Interviewer: What surface does this minibinder cover?

Designer: A largely hydrophobic strand and its neighboring loops and helices on a bacterial peptidase A2 domain-containing protein. The binder lays its third and fourth helices across it. All structures and binding outcomes here are computed predictions, not measurements.

Interviewer: The target sequence is: MQIELEAPPATASRVFAEPPVWQAMLDRHCELFTEMIPGSAVGFVPRTGSGIQPGKHVAGLVDSGSDVAMMRWMADGSGMVASVEPYPGFQGARVDLLFVADDVALAVMHASLDGDTLSSIKRLIRQGNIMFFVLRTKFELQDAGYEEFLDTLGLAFLGACR

The starting binder, our first baseline, is: DDDDDDDDEFEEIIEKIIEILEEMVESKDDSEEAKRKKEEVEKLLEKLQKNKEISWPFEVTVNVMKELLAIRPPEILLHNLELFLNAYGDDSQ

This is the structural model for those sequences.
């Protein structure tokens, strides 16, 4: 199954697989998303092209000056809808979580789209190939229905019982 | 005292930051005290970033956390640090 491990960092349209392919995967997992408040969203951006490197500042990720694409998964009450758009920075992205995927992570996720993509994302997070940043408070995410989705990714709420 | 210096420096710094952020969240309305605590968190983040044991992706994550402290309420950074420890900390080892 690992026929192509080479992740081609291409134009914005080539960084992510086509939205219908992602949509099919999301539809298979729709039970994770039906409890999410409509408008709840997560974003994925590539590390390549974002200017994110060890020892470098992250202005491109925080500010809207970066030339990267973002894949958005947005809840509509019955599941998540996948789309791709330019990344406008933390403030303009209107996402609750932001994932930053390196080339290895993009290749692995794309290779797993016909299988268990969410388990792959969980492992990629633990390996450091996907970084994540939360743009909402714990209570906002709990109220928005993220708990099962986050548990699936290995991002359980620490201190939820405080 | 001396059992904190060698083995837990990275995670100990994170735990100190979490403690301060929890105090900021609980106090809510002391703007001078909040500014002082925010500056203390900024210093701890800088110390964490310059820790010789830090690795990719922790270094990049710390840079983002410094930006989040500047532009979001402290609850956001607190939540990121809690999830960070869950995802990358030694709960599986």
């Amino acid at each position: 199954m690992q026929i192509e491990l080479e992740a081609p960092p291409a134009t914005a349209s080539r960084v992510f697989a086509e939205p219908p392919v992602w949509q099919a995967m999301l539809d298979r997992h729709c039970e994770l998303f039906t409890e999410m408040i409509p408008g709840s969203a997560v974003g994925f951006v590539p590390r390549t092209g974002s200017g994110i490197q060890p020892g470098k500042h992250v202005a491109g990720l925080v500010d809207s000056g970066s030339d990267v694409a973002m894949m958005r998964w947005m809840a509509d009450g019955s599941g998540m809808v996948a789309s791709v758009e330019p990344y406008p920075g933390f403030q303009g992205a209107r996402v609750d979580l932001l994932f930053v995927a390196d080339d290895v992570a993009l290749a692995v996720m794309h290779a797993s789209l016909d299988g268990d993509t969410l388990s792959s994302i969980k492992r990629l997070i633990r390996q450091g190939n996907i970084m994540f940043f939360v743009l909402r408070t714990k209570f906002e995410l709990q109220d928005a229905g993220y708990e099962e989705f986050l548990d699936t990714l290995g991002l359980a709420f620490l201190g939820a019982c405080r | 005292d001396d059992d904190d210096d060698d083995d837990d420096e990275f995670e100990e710094i994170i735990e100190k930051i979490i403690e301060i952020l929890e105090e900021m969240v609980e106090s809510k309305d002391d703007s001078e005290e909040a500014k002082r605590k925010k500056e203390e968190v900024e210093k701890l983040l800088e110390k964490l970033q310059k820790n010789k044991e830090i690795s990719w992706p922790f270094e990049v994550t710390v840079n983002v956390m410094k930006e989040l402290l500047a532009i979001r309420p402290p609850e956001i950074l607190l939540h990121n640090l809690e999830l960070f420890l869950n995802a990358y900390g030694d709960d599986s080892q």

Would swapping it for W56->H + E59->K + E67->Y + D91->E improve our hit?

Designer: W56 lies against target R47, I52, Q53, P54 and M131. E59 meets target P54 and G55, E67 touches target V62, and D91 pairs with target R126. The prediction is a lateral change, so the baseline stays. H56 keeps only target P54 and K59 loses contact, while Y67 spreads over target V58, L61, V62 and F90, and E91 retains the salt bridge. Gains may offset losses.

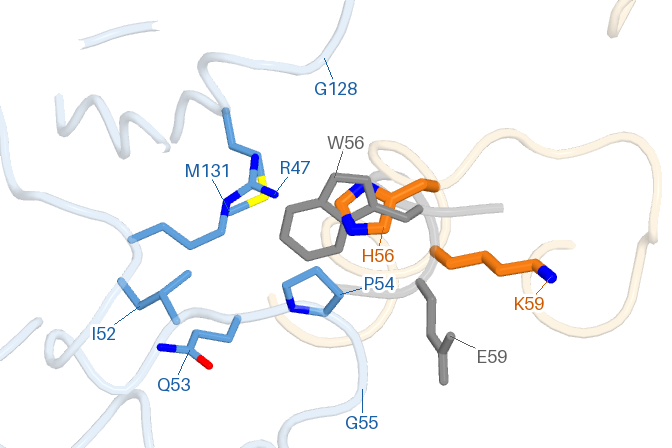
W56->H and E59->K, with old side chains gray, new ones orange, and target residues including P54 and M131 blue. Throughout, dashed lines are the polar contacts of just the one model drawn; the discussion ignores those that don't recur across predictions.

Interviewer: What is your estimate for P57->T + V60->S + R72->N + N86->D?

Designer: P57 and V60 share target M131, R72 sits near the similarly charged target R136, and N86 touches target L158. This likely impairs binding. No reliable pose emerges, so contacts cannot explain why.

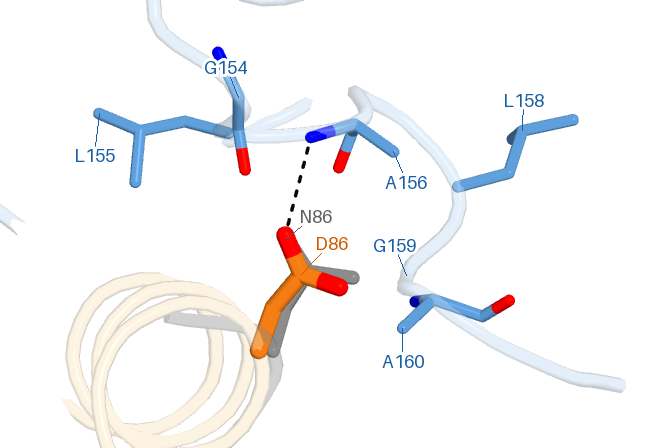
N86->D near target L155, A156 and L158.

Interviewer: Is the binder worse after E59->M + E67->L + E75->A + I76->L?

Designer: E59 hydrogen-bonds to the target's G55 backbone, E67 touches target V62, and E75 and I76 together cover target L135 to T137. Yes, it is predicted to bind worse. Its placement is uncertain; reshaping I76 may spoil the fit, but that mutation isn't isolated.

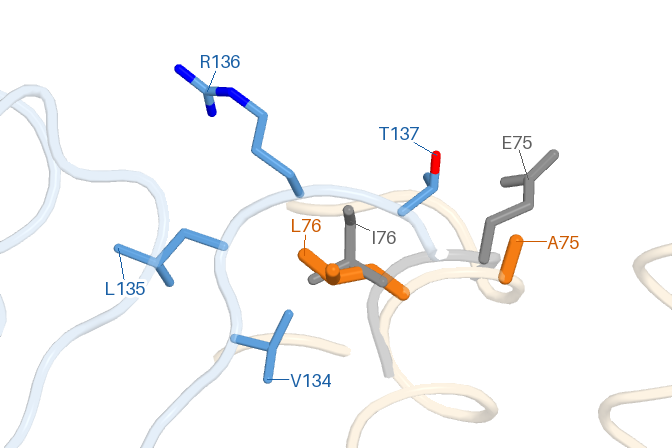
I76->L and E75->A beside target L135, R136 and T137.

Interviewer: Would N63->S + Y88->W be an improvement?

Designer: N63 hydrogen-bonds to the target backbone at K56. Y88 does so at target I125 and I130, and leans on target F132. No, a predicted setback, without a dependable pose. Tryptophan may be too bulky to replace this tyrosine.

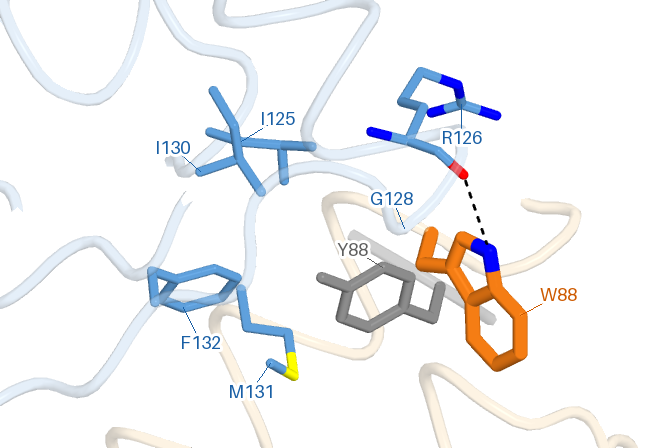
Y88->W beside target I125, I130 and F132.

Interviewer: Does V60->T + I71->V + R72->A + D91->E improve, impair or maintain binding?

Designer: V60 rests on target I52 and M131, I71 grazes target F90, R72 neighbors target R136, and D91 pairs with target R126. It likely impairs binding. The modelled complex is too uncertain to suggest a cause.

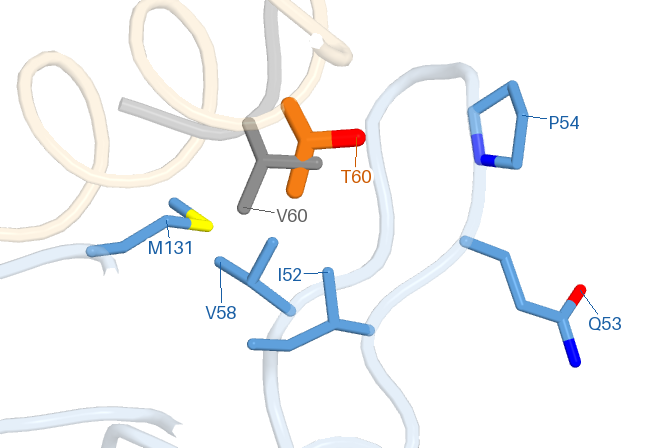
V60->T near target I52 and M131.

Interviewer: Is L68->K + I71->L + I76->M + L85->F worse than the baseline?

Designer: L68 sits against target F90 and I76 against target L135 to T137, while I71 and L85 only brush the surface. Yes, predicted binding is far worse, with no settled pose. Lysine's charge beside a hydrophobic ring is one plausible cause.

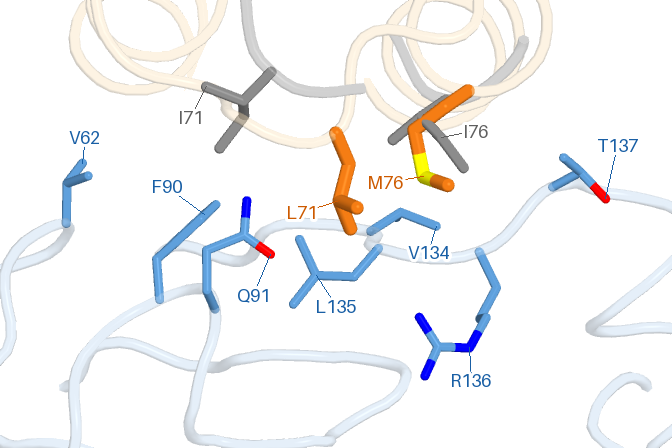
I76->M and I71->L with target F90, L135 and T137.

Interviewer: Would switching to N63->S + V64->M + I71->Q + A87->V help?

Designer: N63 contacts target K56 and V58, V64 meets target V58, F90 and F133, I71 skims target Q91, and A87 touches target F132. Yes, a predicted improvement, and it becomes the baseline. S63 gives up the backbone hydrogen bond, M64 trades target V58 for L61, V87 adds target R126, and Q71 stays peripheral. The larger side chains at 64 and 87 may fill space better, though neither is isolated.

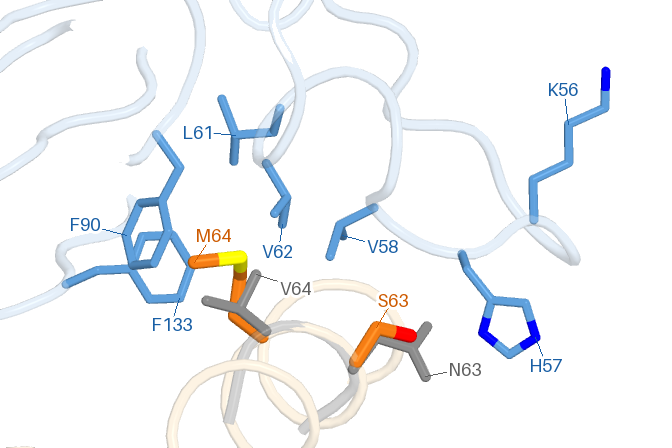
V64->M and N63->S among target V58, L61, F90 and F133.

Interviewer: How do you expect P57->T + E59->K + V60->S + E67->V to fare?

Designer: P57 now only grazes target G128 and M131. E59 meets target P54 and G55, V60 target I52 and M131, and E67 target V62. This likely improves binding, and all four carry forward. T57 hydrogen-bonds to the target's G128 backbone and V67 adds target F90, while K59 and S60 make fewer contacts. Threonine can donate a hydrogen bond where proline cannot, and valine suits a nonpolar patch, so either could contribute.

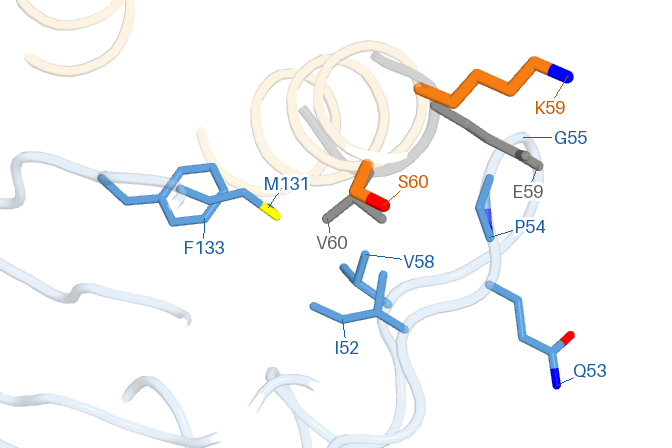
V60->S and E59->K near target I52, P54 and M131.

Interviewer: Does I18->K + T57->A + V67->Q + Y88->P make a worse binder?

Designer: I18 has no lasting target contact. T57 and Y88 hydrogen-bond to target G128 and I125 respectively, and V67 covers target V62 and F90. Yes, it is predicted to bind far worse, and cannot be placed reliably. Both hydrogen bonds are probably lost, and proline may distort the fourth helix.

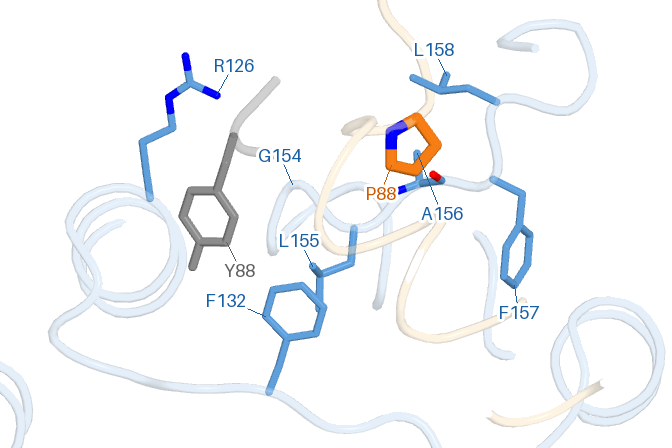
Y88->P, laid onto the baseline's pose, near target R126 and F132.

Interviewer: Would L78->V + Y88->E improve our hit?

Designer: L78 is off the interface, while Y88 engages target I125, R126 and F132. No, a large predicted setback. Neither new residue holds a target contact, and binder W56 loses target I52. The likeliest reason is that glutamate cannot replace the aromatic ring's packing.

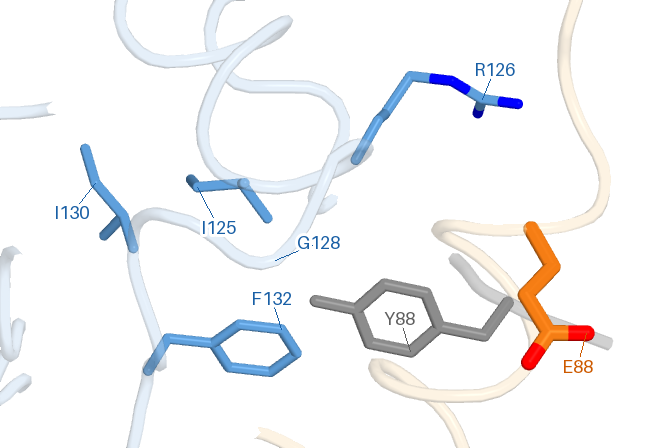
Y88->E near target I125, R126 and F132.

Interviewer: Estimate the effect of T61->M + M65->Y.

Designer: T61 scarcely reaches target M131 and F133, and M65 makes no stable contact. This likely improves binding greatly, and becomes the baseline. M61 lies across target M131, F132 and F133, and Y65 also meets that F133. Binder R72 gains target F90, although M64 and V67 each shed a contact. Fuller coverage of the hydrophobic strand probably explains the gain, with credit going to the pair.

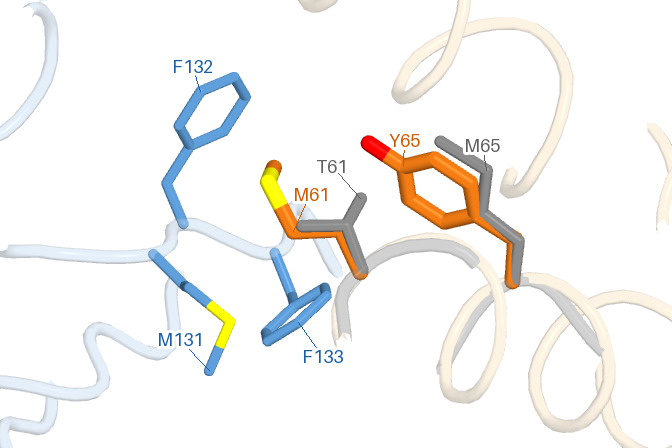
T61->M and M65->Y against target M131, F132 and F133.

Interviewer: Is binding worse after W56->M + T57->V + S63->P + Y88->F?

Designer: W56 covers target R47, I52, P54 and M131, S63 touches target V58, and T57 and Y88 bond to the target backbone. Yes, predicted binding is worse. M56 and V57 disengage, P63 keeps its contact, and F88 still packs but lacks the hydroxyl for bonding to target I125. Those losses, or proline straining the helix, could be responsible.

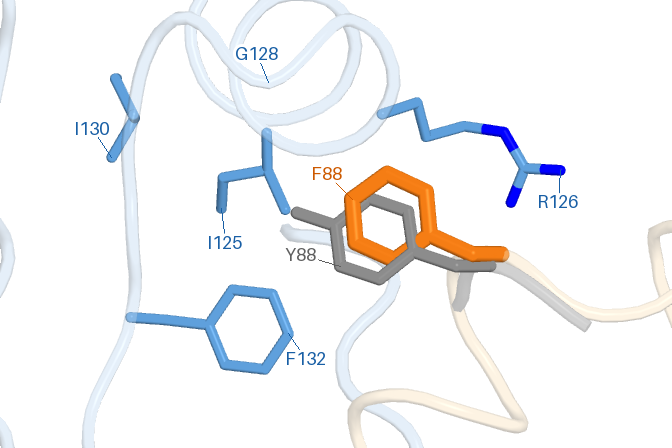
Y88->F beside target I125, R126 and F132.

Interviewer: Would trading the baseline for N51->Y + I54->A help?

Designer: Both sit in a binder loop with no persistent target contact. No, it is modelled as a lateral change. The replacements also stay clear, which probably explains it.

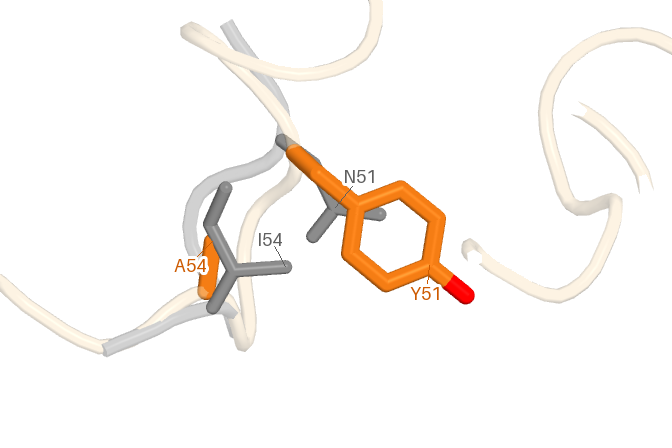
N51->Y and I54->A, with no target residue close enough to draw.

Interviewer: What do you estimate for M24->L + W56->Y + M64->V + R72->N?

Designer: M24 is off the interface, W56 covers the patch around target P54, M64 meets target F90 and F133, and R72 contacts target F90 and Q91. This likely maintains binding, so the baseline stays. Y56 keeps only target P54, N72 lets go, and binder T57 loses its hydrogen bond, while V64 adds target V58. The remaining interface may be enough to absorb those losses.

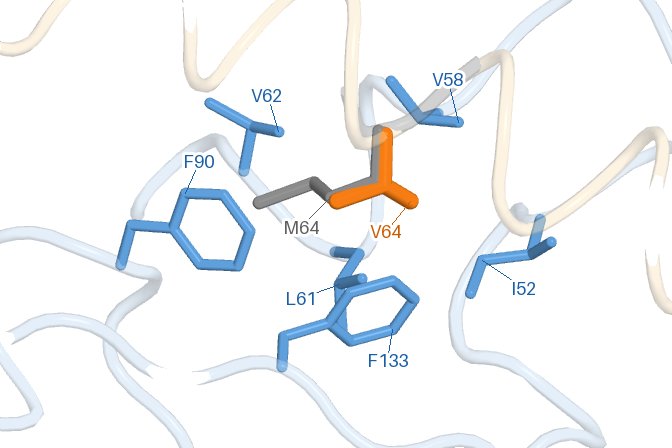
M64->V among target V58, F90 and F133.

Interviewer: Is Q49->D + L68->F + L83->F + N86->D a worse binder?

Designer: Q49 touches target G55, L68 target F90, and L83 target F132, V134 and L155; N86 brushes target A156 and L158. No, predicted binding is about the same, and nothing carries forward. F68 adds target F133 and L135, F83 adds target K138 and F157, and both aspartates are marginal. Binder I76 and H79 lose contacts, so the rings may merely redistribute packing.

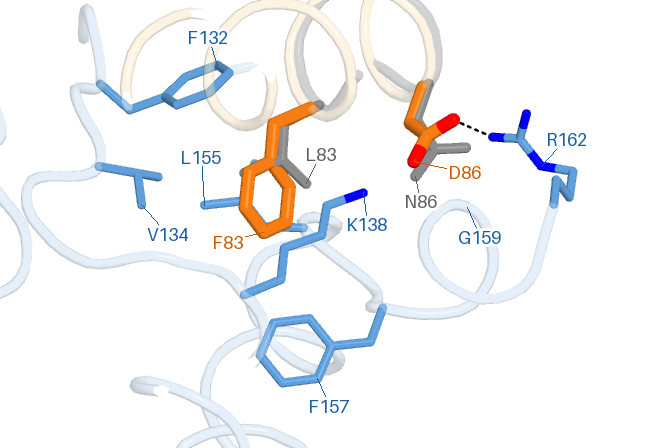
L83->F and N86->D near target F132, V134, L155 and F157.

Interviewer: Would E42->N + M64->I + R72->N + L81->V improve on the baseline?

Designer: E42 and L81 don't engage the target. M64 rests on target F90 and F133, and R72 on target F90 and Q91. No, a lateral change is predicted. I64 adds target V58 and L61, while N72 loses contact, so the effects may cancel.

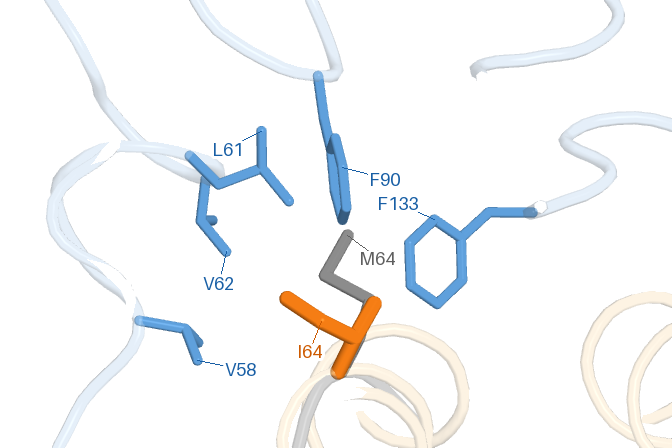
M64->I among target V58, L61, F90 and F133.

Interviewer: Does W56->H + E75->M + F84->V + N86->L improve, impair or maintain binding?

Designer: W56 spans target R47, I52, P54 and M131. E75, F84 and N86 only skim target T137, F132 and A156, respectively. It likely maintains binding. H56 retains just target P54 and V84 remains marginal, while M75 reaches target T137 and F139, and L86 target L155 to F157. New packing at the edge may balance the smaller ring.

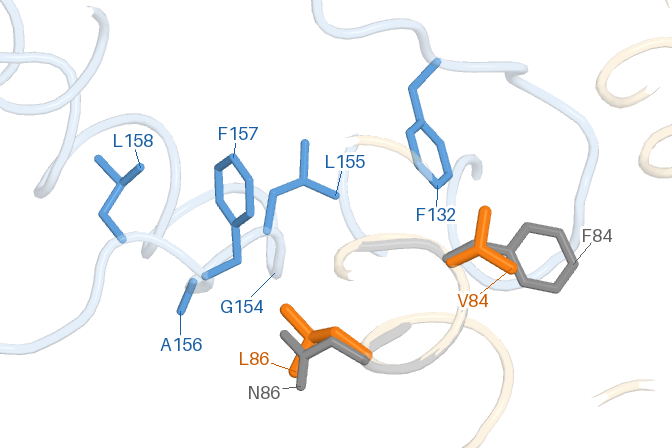
N86->L and F84->V near target F132, L155, A156 and F157.

Interviewer: Which design comes out best overall?

Designer: The one carrying P57->T + E59->K + V60->S + T61->M + N63->S + V64->M + M65->Y + E67->V + I71->Q + A87->V. It is predicted to bind far better than the start, with a confidently modelled interface.

Its sequence is: DDDDDDDDEFEEIIEKIIEILEEMVESKDDSEEAKRKKEEVEKLLEKLQKNKEISWTFKSMVSMYKVLLAQRPPEILLHNLELFLNVYGDDSQ

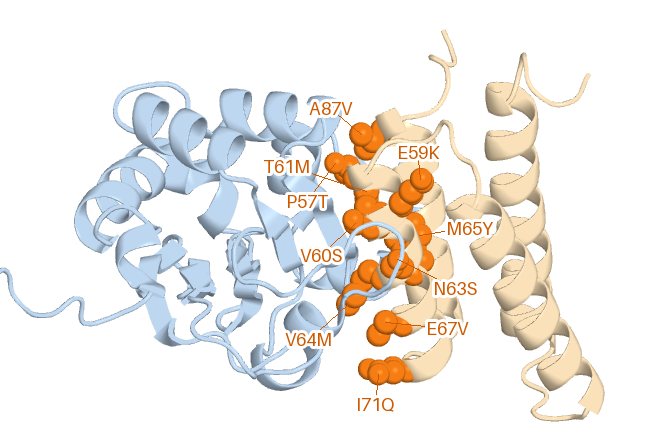
The whole final complex, with the target pale blue, the binder pale orange, and side chains that differ from the start as orange spheres.

Interviewer: What does this target want from a binder?

Designer: The predictions favor hydrophobic coverage of the target strand from M131 to V134. On the binder, that means methionine at 61 with tyrosine at 65, the pair behind the largest gain, supported by nonpolar side chains at 64, 83 and 87. Position 64 appears to accept methionine, valine or isoleucine. Binder V67 and L68 extend the coverage to target V62 and F90.

They also favor hydrogen bonds to the target backbone: binder T57 to target G128, and Y88 to target I125, with its ring against target F132. Binder H79 and N80 make similar bonds, though no mutation probes them.

Avoid replacing Y88 or I76, since every design doing so has weaker predicted binding, albeit alongside other mutations. Charge at 68 and proline at 63 or 88 also look risky. Keep a ring at 56, where histidine and tyrosine appear tolerated. Extra contacts alone are not enough: designs with larger rings at 68 and 83, or hydrophobic residues at 75 and 86, bring no predicted gain.